Side-chain substitutions in a minibinder against a bacterial response regulator

The target was a bacterial two-component system response regulator, or possibly one domain of it: MDRERGSVLLVEDDPNDVALTQRAFERAGLANPLQIVNDGEQAIAYLAGEGPYTDRRRHPLPILVLLDLKLPRRSGFDVLGWVRGVPEVRRLPVVVLTSSAQSPDINRAYDAGANSYLVKPVAFEHLLALVRTLGLYWITTNEGPTLSVRA

The starting design was a minibinder of 90 residues: SEEELTPEEEKELDELVVEAQILILKLVGIKIKIDPDQFPNYGKYLFKDNSQVKNVNGAKKLVKKLKKAVKEAEEELEEAEEEEEEEEEQ

Here is the predicted structure of the unmutated complex.
């Protein structure tokens, strides 16, 4: 049986942060699959359905992208620009989750089309609170996030 | 200067910033449910006014504004859902 719950794409090169985010999803009780890519080129290939990601049953388009800005080779800013320039994914919710609290990075991310900007918290309990909030308000079930869900 | 904070104020400010981030996540998430064609960017206001996140009083005012905005967005969502239900009954 294929799962019908929407997936979340985590774009993160630090394996410790991947593990912490996975744990936060588990602790929050989110059953949504967490798809993980480790750089900006992989993120773009995933969202484009190219290279190793052509099988959309194994690599479904996500309902939400969690995006670190500090990525090797291609930055999270490049991924944002790409997403917003491609009609098929331009409306995809993108939440930046990154260590930078610097105003130029924050401003640049919003100007590039980020829907929200989260500075990675030090305390796991704060990360868990953010993940629970994402679960309630962004990772809405297949009941649809719109008021036209009945149509 | 504006960055002179006691250790207690630094801790309180950090907690308020996390709370503001949570409130912005709620607010944007609700707005997307109401209209997925709109991508509201309330975080732009949070970080474009750095004075609100540089001291406890500013952060408290921001949290208060965000709580009000969330409450209004929740009411907007409820009203839209009630309209949908009324249409189905007609």
């Amino acid at each position: 049986m294929d799962r019908e719950r929407g997936s979340v794409l985590l774009v993160e090169d630090d394996p410790n942060d991947v593990a912490l985010t996975q744990r936060a999803f588990e602790r929050a009780g989110l059953a949504n699959p967490l798809q993980i890519v480790n750089d900006g080129e992989q993120a773009i290939a995933y969202l484009a359905g190219e290279g190793p990601y052509t099988d959309r049953r194994r690599h479904p388009l996500p309902i939400l992208v969690l995006l670190d800005l500090k990525l090797p080779r291609r930055s999270g800013f490049d991924v944002l620009g790409w997403v917003r320039g491609v009609p098929e994914v331009r409306r995809l919710p993108v939440v930046v989750l990154t260590s930078s609290a610097q105003s130029p990075d924050i401003n640049r991310a919003y100007d590039a089309g980020a829907n929200s900007y989260l500075v990675k918290p030090v305390a796991f309990e704060h990360l868990l609170a953010l993940v629970r909030t994402l679960g309630l308000y962004w990772i809405t079930t297949n009941e649809g996030p719109t008021l036209s869900v009945r149509a | 200067s504006e960055e002179e904070l006691t250790p207690e104020e630094e801790k309180e400010l950090d907690e308020l910033v996390v709370e503001a981030q949570i409130l912005i996540l709620k607010l944007v998430g609700i707005k997307i449910k109401i209209d997925p064609d709109q991508f509201p960017n309330y975080g732009k206001y949070l970080f474009k006014d750095n004075s609100q996140v540089k001291n406890v009083n500013g952060a408290k005012k921001l949290v208060k504004k965000l709580k009000k905005a969330v409450k209004e967005a929740e009411e907007e969502l409820e009203e839209a859902e009630e309209e949908e239900e009324e249409e189905e009954e007609q």

The site centred on a largely hydrophobic patch formed by the target's Leu118, Leu130, Thr133, Leu134, Tyr137 and Trp138. The binder's first helix lay along this patch, while the loop after it reached toward the target's Arg91 and Tyr110. All structures and outcomes here came from computation, and none from experiment. Each candidate was built on the current lead, meaning the best design up to that point, and compared with it.

1. The first candidate combined K26N, K44F and E88R. Lys26, in the first helix, rested on the target's Tyr137, loop residue Lys44 grazed the target's Tyr110 and Asp111, and Glu88, in the second helix, had no stable contact. The predicted effect on binding was strongly unfavorable, and the starting design remained the lead. No reliable pose emerged. A short asparagine may have lost Tyr137, or phenylalanine may have suited the acidic Asp111 poorly, but the effects could not be separated.

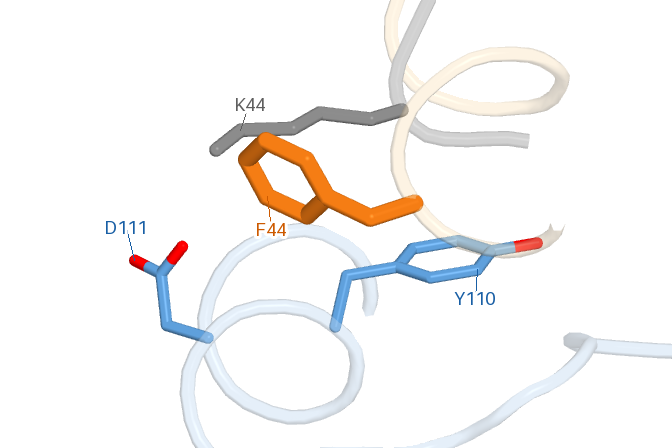
K44F laid onto the earlier design's pose near the target's Tyr110 and Asp111, with the old side chain gray, the new one orange and target residues blue. Each close-up shows one of several predicted models, with close polar atoms joined by dashes; the text follows the consensus of the predictions, so the two can differ.

2. G29A and K44R changed a helix glycine that skimmed the target's Tyr137 and Trp138, and the same loop lysine. Taken together, they appeared to favor binding in the model, and both entered the lead. Ala29 sat against both aromatic rings, while Arg44 lay on the target's Tyr110 and formed a salt bridge with Asp111. The binder's Gly43 also gained a backbone hydrogen bond to Tyr110. Alanine can fill a small gap and steady a helix, and arginine pairs well with rings and carboxylates, so either could have helped.

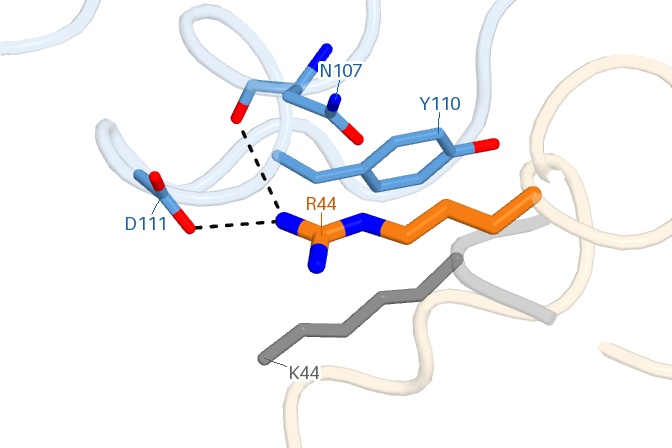
K44R beside the target's Asn107, Tyr110 and Asp111.

3. Next came I22Q, K26H and F39Q. In the helix, Ile22 touched the target's Thr133 and Lys26 hydrogen-bonded to its Tyr137; in the loop, Phe39 lay against its Arg84 and Gly113. Under this variant, interaction with the target was predicted to be favored, and all three substitutions were kept. Gln22 hydrogen-bonded to Thr133 and the backbone of the target's Ala129, and His26 preserved the Tyr137 contacts. The new bonds plausibly outweighed the reduced contact at Gln39 and the loss of the binder's Gly43 hydrogen bond.

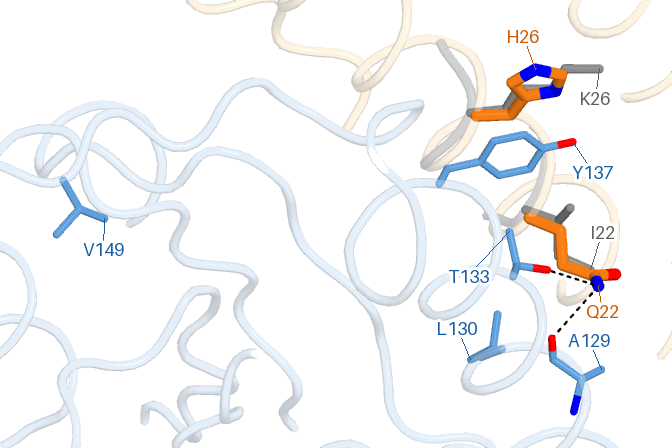
I22Q and K26H with the target's Ala129, Leu130, Thr133 and Tyr137.

4. This candidate carried E15D, I32M and S51M. Helix residue Glu15 brushed the target's His126, Ile32 farther along met its Asn115, Trp138 and Pro145, and loop residue Ser51 made no lasting contact. The binder bearing them was predicted to perform like the current lead, which was retained. Asp15 hydrogen-bonded to His126, Met32 exchanged Pro145 for the target's Pro93, and Met51 stayed uninvolved. Position 32 seemed to accept another sizeable hydrophobic side chain.

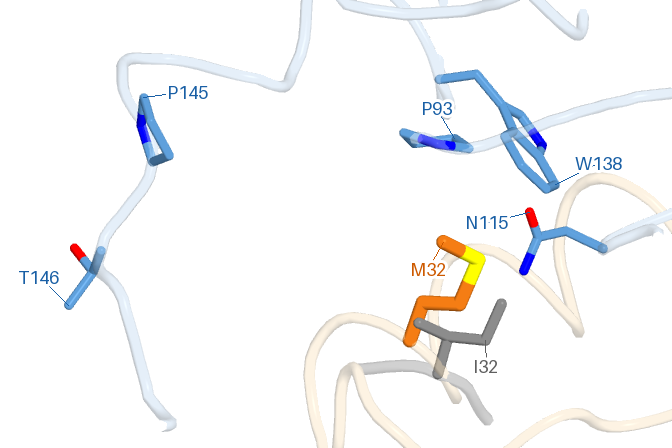
I32M among the target's Pro93, Asn115, Trp138 and Pro145.

5. D14E lengthened an acidic helix residue that only just reached the target's His126. Checked in silico, it looked like a wash and was not adopted. Glu14 did settle against His126, but extra contact at this edge of the site apparently counted for little.

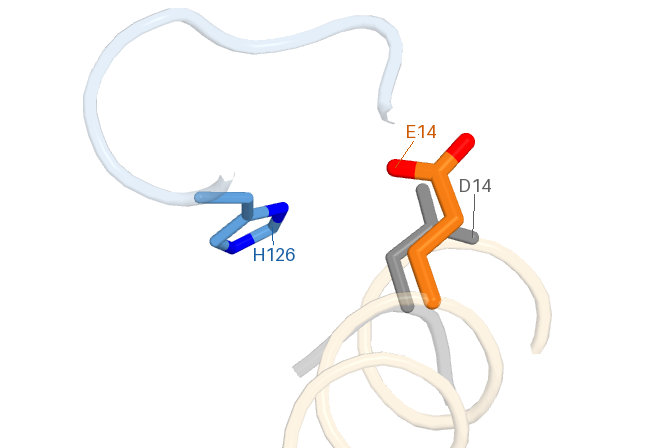
D14E next to the target's His126.

6. Q21N shortened a helix glutamine that hydrogen-bonded to the backbone of the target's Val119. The calculation rated its effect on binding as strongly unfavorable, and the binder could no longer be placed with confidence. Asparagine offers the same amide with one less methylene, so the likely problem was reach: a backbone group held in a strand cannot easily move to meet a shorter partner.

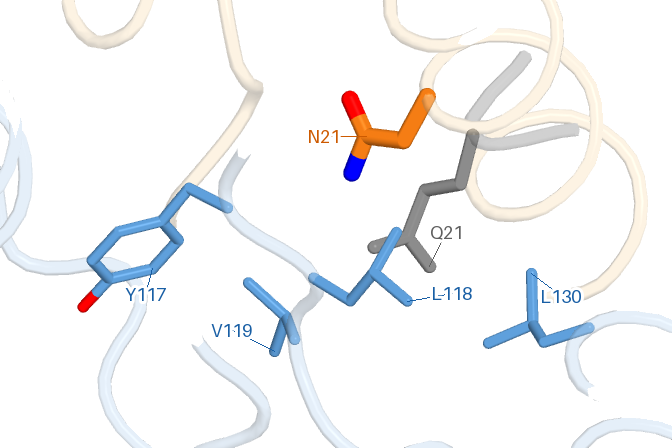
Q21N laid onto the earlier design's pose, with the target's Tyr117, Leu118, Val119 and Leu130.

7. E15H, N41M and G43Y were made together. Glu15 lightly touched the target's His126, while in the loop Asn41 leaned on its Tyr110 and Gly43 grazed its Ile106 and Tyr110. As a group, they appeared to disfavor binding in the prediction and were dropped. His15 remained marginal, Met41 lost contact, and Tyr43 took up a place against Tyr110. The new ring may not have made up for losing the asparagine contact or glycine's flexibility.

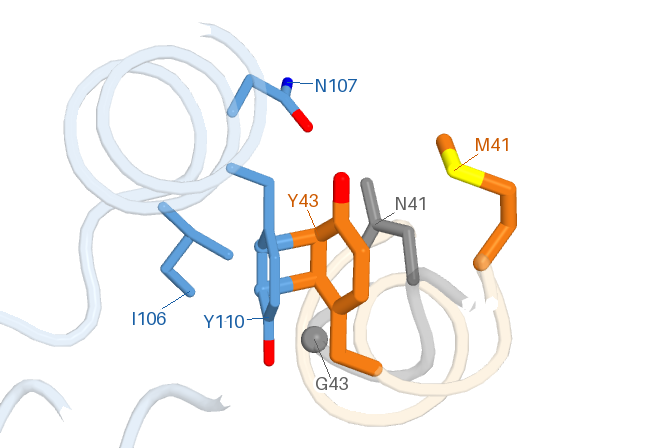
G43Y and N41M near the target's Ile106, Asn107 and Tyr110.

8. L25I and A29E altered the helix face over the hydrophobic patch. Leu25 nestled among the target's Leu118, Thr133, Leu134 and Trp138, and Ala29 met its Tyr137 and Trp138. With this pair, interaction was expected to be heavily disfavored, and the lead stood. There was no trustworthy pose to inspect. Burying a charge against aromatic rings would probably be costly, though isoleucine's branching near the backbone could also have disturbed the fit.

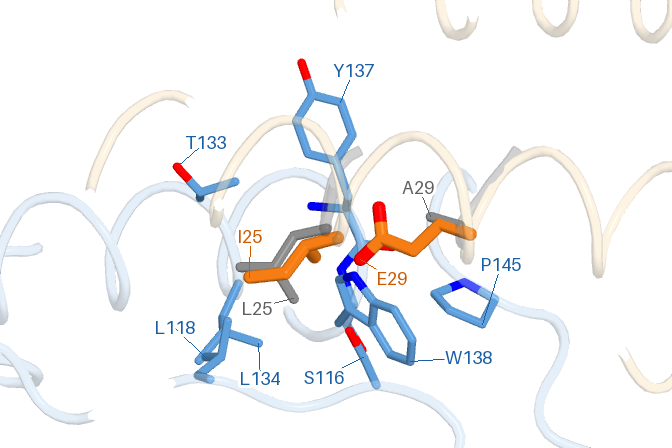
L25I and A29E laid onto the earlier design's pose, with the target's Leu118, Thr133, Leu134, Tyr137 and Trp138.

9. Q22V replaced the glutamine that hydrogen-bonded to the target's Ala129 and Thr133. The binder bearing it underperformed the current lead in the model. Val22 still touched Thr133 but could form neither side-chain bond, and the binder's Val18 lost contact with the target's Leu130. The return of the bond from the binder's Gly43 to the target's Tyr110 did not compensate. This single substitution suggested that position 22 benefited from a long polar side chain.

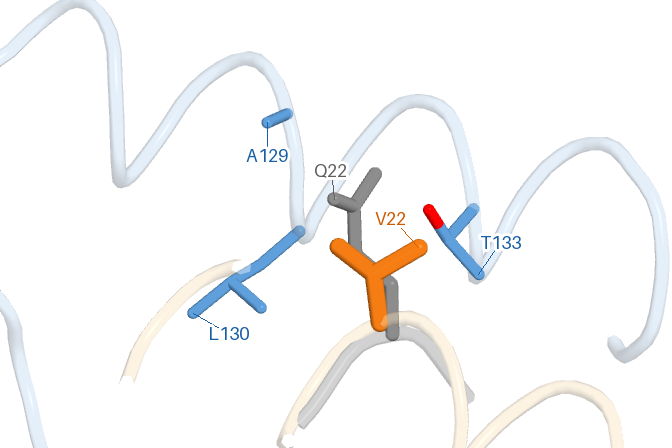
Q22V facing the target's Ala129, Leu130 and Thr133.

10. L25I was now paired with I32A. Leu25 occupied the centre of the patch, and Ile32 contacted the target's Asn115, Trp138 and Pro145. In silico, the pair looked like a major downgrade. Ile25 kept the leucine's partners, and the binder's Phe47 gained contact with the target's Val119, but Ala32 held on to nothing. Lost packing at position 32 was the visible explanation, although L25I, never tested alone, could have shared the blame.

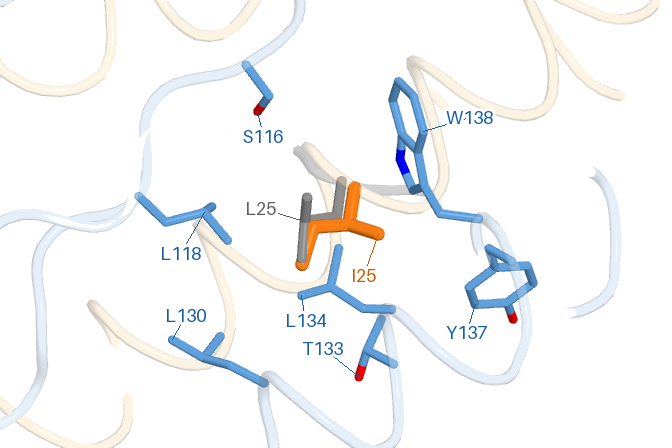
L25I surrounded by the target's Leu118, Thr133, Leu134 and Trp138.

11. Q22A, H26K and K33R all lay in the first helix. Gln22 bonded to the target's Ala129 and Thr133, His26 bonded to its Tyr137, and Lys33 skimmed its Gly144. The computed effect on binding was unfavorable, so none was kept. Lys26 maintained the Tyr137 contacts, Arg33 merely brushed the target's Glu143 and Pro145, and the binder's Phe47 again met the target's Val119. Ala22 lost both hydrogen bonds, the likeliest cause given the valine result.

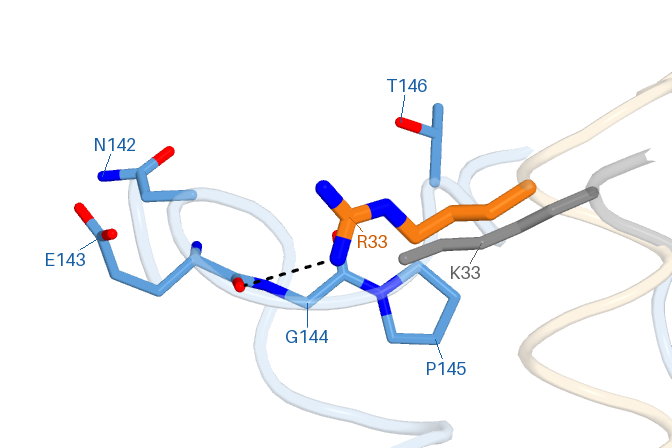
K33R near the target's Glu143, Gly144 and Pro145.

12. A29L and G43S enlarged two small residues: Ala29, against the target's Tyr137 and Trp138, and Gly43, close to its Ile106 and Tyr110. Taken together, they appeared to disfavor modelled binding severely, and no dependable pose was found. Leucine may have been too large for a space that accommodated glycine or alanine, a reading that also fitted the earlier glutamate. Serine may additionally have restricted the loop.

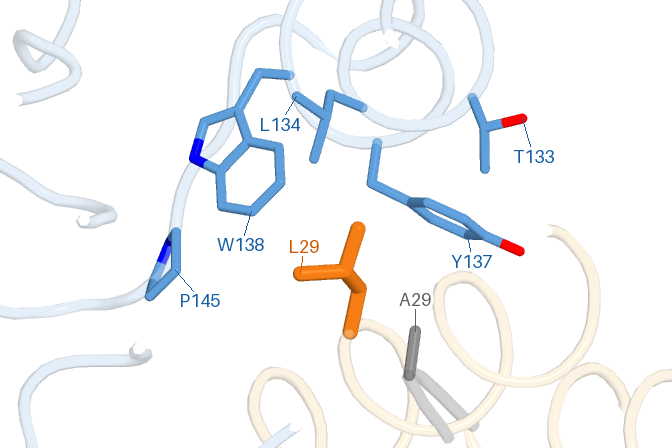
A29L with the target's Leu134, Tyr137 and Trp138.

13. Q21E and V28E put two acids into the helix, where Gln21 bonded to the target's Val119 backbone and Val28 rested on its Trp138. Under this variant, interaction was predicted to be sharply disfavored, and the binder's placement became uncertain. Glutamate has glutamine's length but, when charged, cannot donate a side-chain hydrogen bond. At position 28 it would also set a charge against a hydrophobic ring. Either could have explained the result.

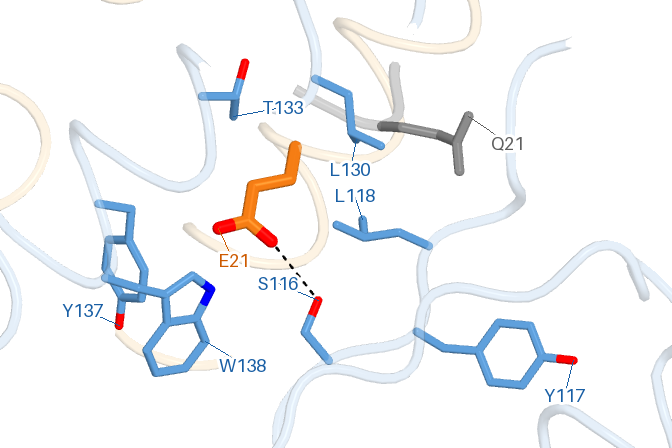
Q21E near the target's Ser116, Tyr117, Leu118 and Leu130.

14. Q39R changed a loop glutamine that scarcely reached the target's Gly113. The binder bearing it outperformed the current lead in the prediction and took its place. Arg39 lay against the target's Arg84 and Gly113 and hydrogen-bonded to the Gly113 backbone. It recovered the contacts phenylalanine had made here and added a bond, which apparently outweighed having two positive charges close together.

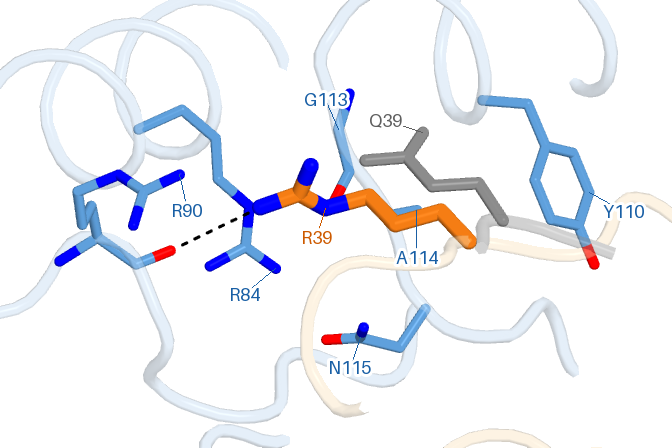
Q39R among the target's Arg84, Arg90, Tyr110 and Gly113.

15. E15D and K33R revisited two helix positions: Glu15, which grazed the target's His126, and Lys33, now without a stable contact. Checked computationally, the pair made no clear difference, and the lead was unchanged. Asp15 hydrogen-bonded to His126 but approached the target's negatively charged Glu125, while Arg33 found no partner. The bond and the repulsion may have cancelled, or these positions may simply have mattered little.

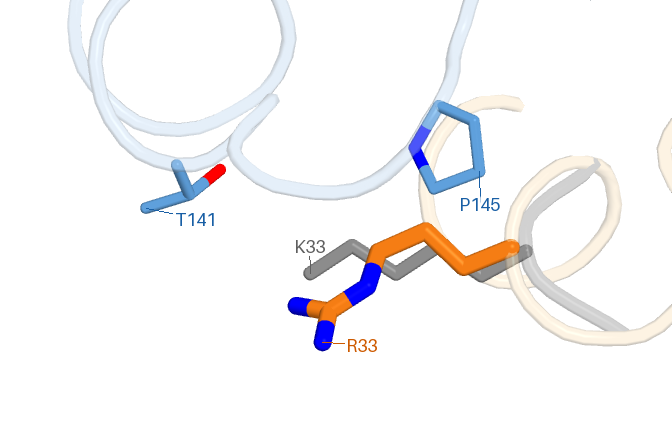
K33R with the target's Thr141 and Pro145.

16. K48L replaced a loop lysine that lay against the target's Ala101 and shared a backbone-to-backbone hydrogen bond with it. Its predicted effect on binding was strongly unfavorable. Leu48 left Ala101 and only grazed the target's Asn107. The binder's Arg39 also lost its packing against the target's Arg84 and Gly113, although the binder's Arg44 regained contacts with Tyr110 and Asp111 that had lapsed in the lead. The loop seemed to have shifted, suggesting that even a backbone bond can depend on the side chain.

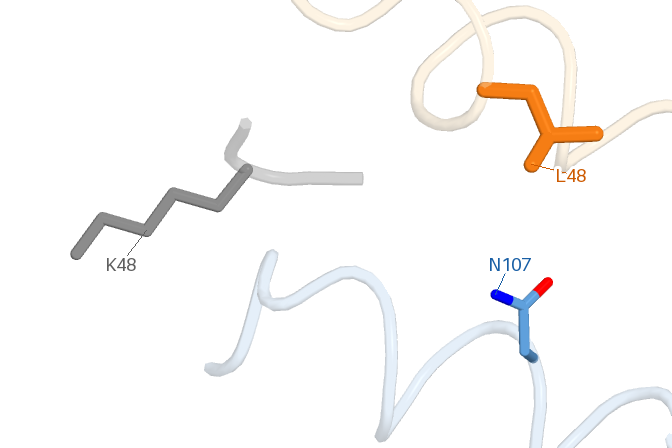
K48L near the target's Asn107, with the old binder laid onto the new pose.

The best design overall was candidate 14, which carried I22Q, K26H, G29A, F39R (by way of glutamine) and K44R. It was predicted to be far better than the start, with a confidently modelled interface.

Its sequence was: SEEELTPEEEKELDELVVEAQQLILHLVAIKIKIDPDQRPNYGRYLFKDNSQVKNVNGAKKLVKKLKKAVKEAEEELEEAEEEEEEEEEQ

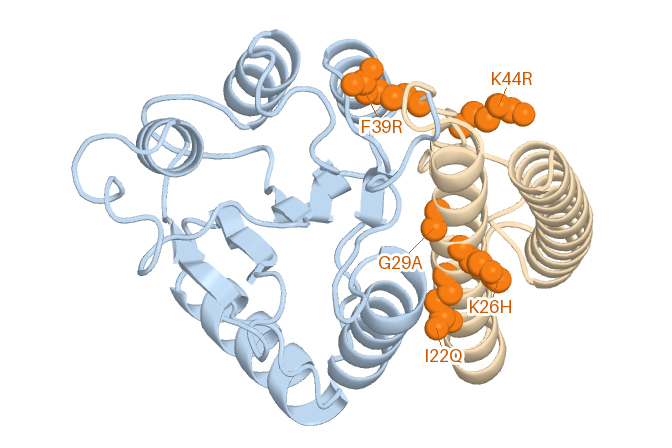
The whole final complex, with the target pale blue, the binder pale orange and the side chains that differ from the start as orange spheres.

For this target, the predictions favored a helix with a closely fitted hydrophobic face. The binder's Leu25, Val28, Ala29 and Ile32 gathered around the target's Trp138, with a small side chain suiting position 29 and a larger nonpolar one suiting position 32. Polar residues flanked this core: Gln21 reached the target's Val119 backbone, Gln22 bonded to its Ala129 and Thr133, and either histidine or lysine at position 26 engaged its Tyr137. In the loop, the predictions favored Arg39 against the target's Gly113 and Lys48 against its Ala101. The evidence was clearest at binder positions 21, 22, 39 and 48, each changed alone. Arg44 was less certain, since it arrived with Ala29 and its salt bridge did not persist.

The predictions argued against shortening Gln21, removing the amide of Gln22 or replacing Lys48 with leucine. Combined substitutions also cast doubt on acids at binder positions 21, 28 and 29, bulk at 29, isoleucine at 25, alanine at 32 and replacements for Gly43. Extra contact with the target's His126 brought no predicted gain.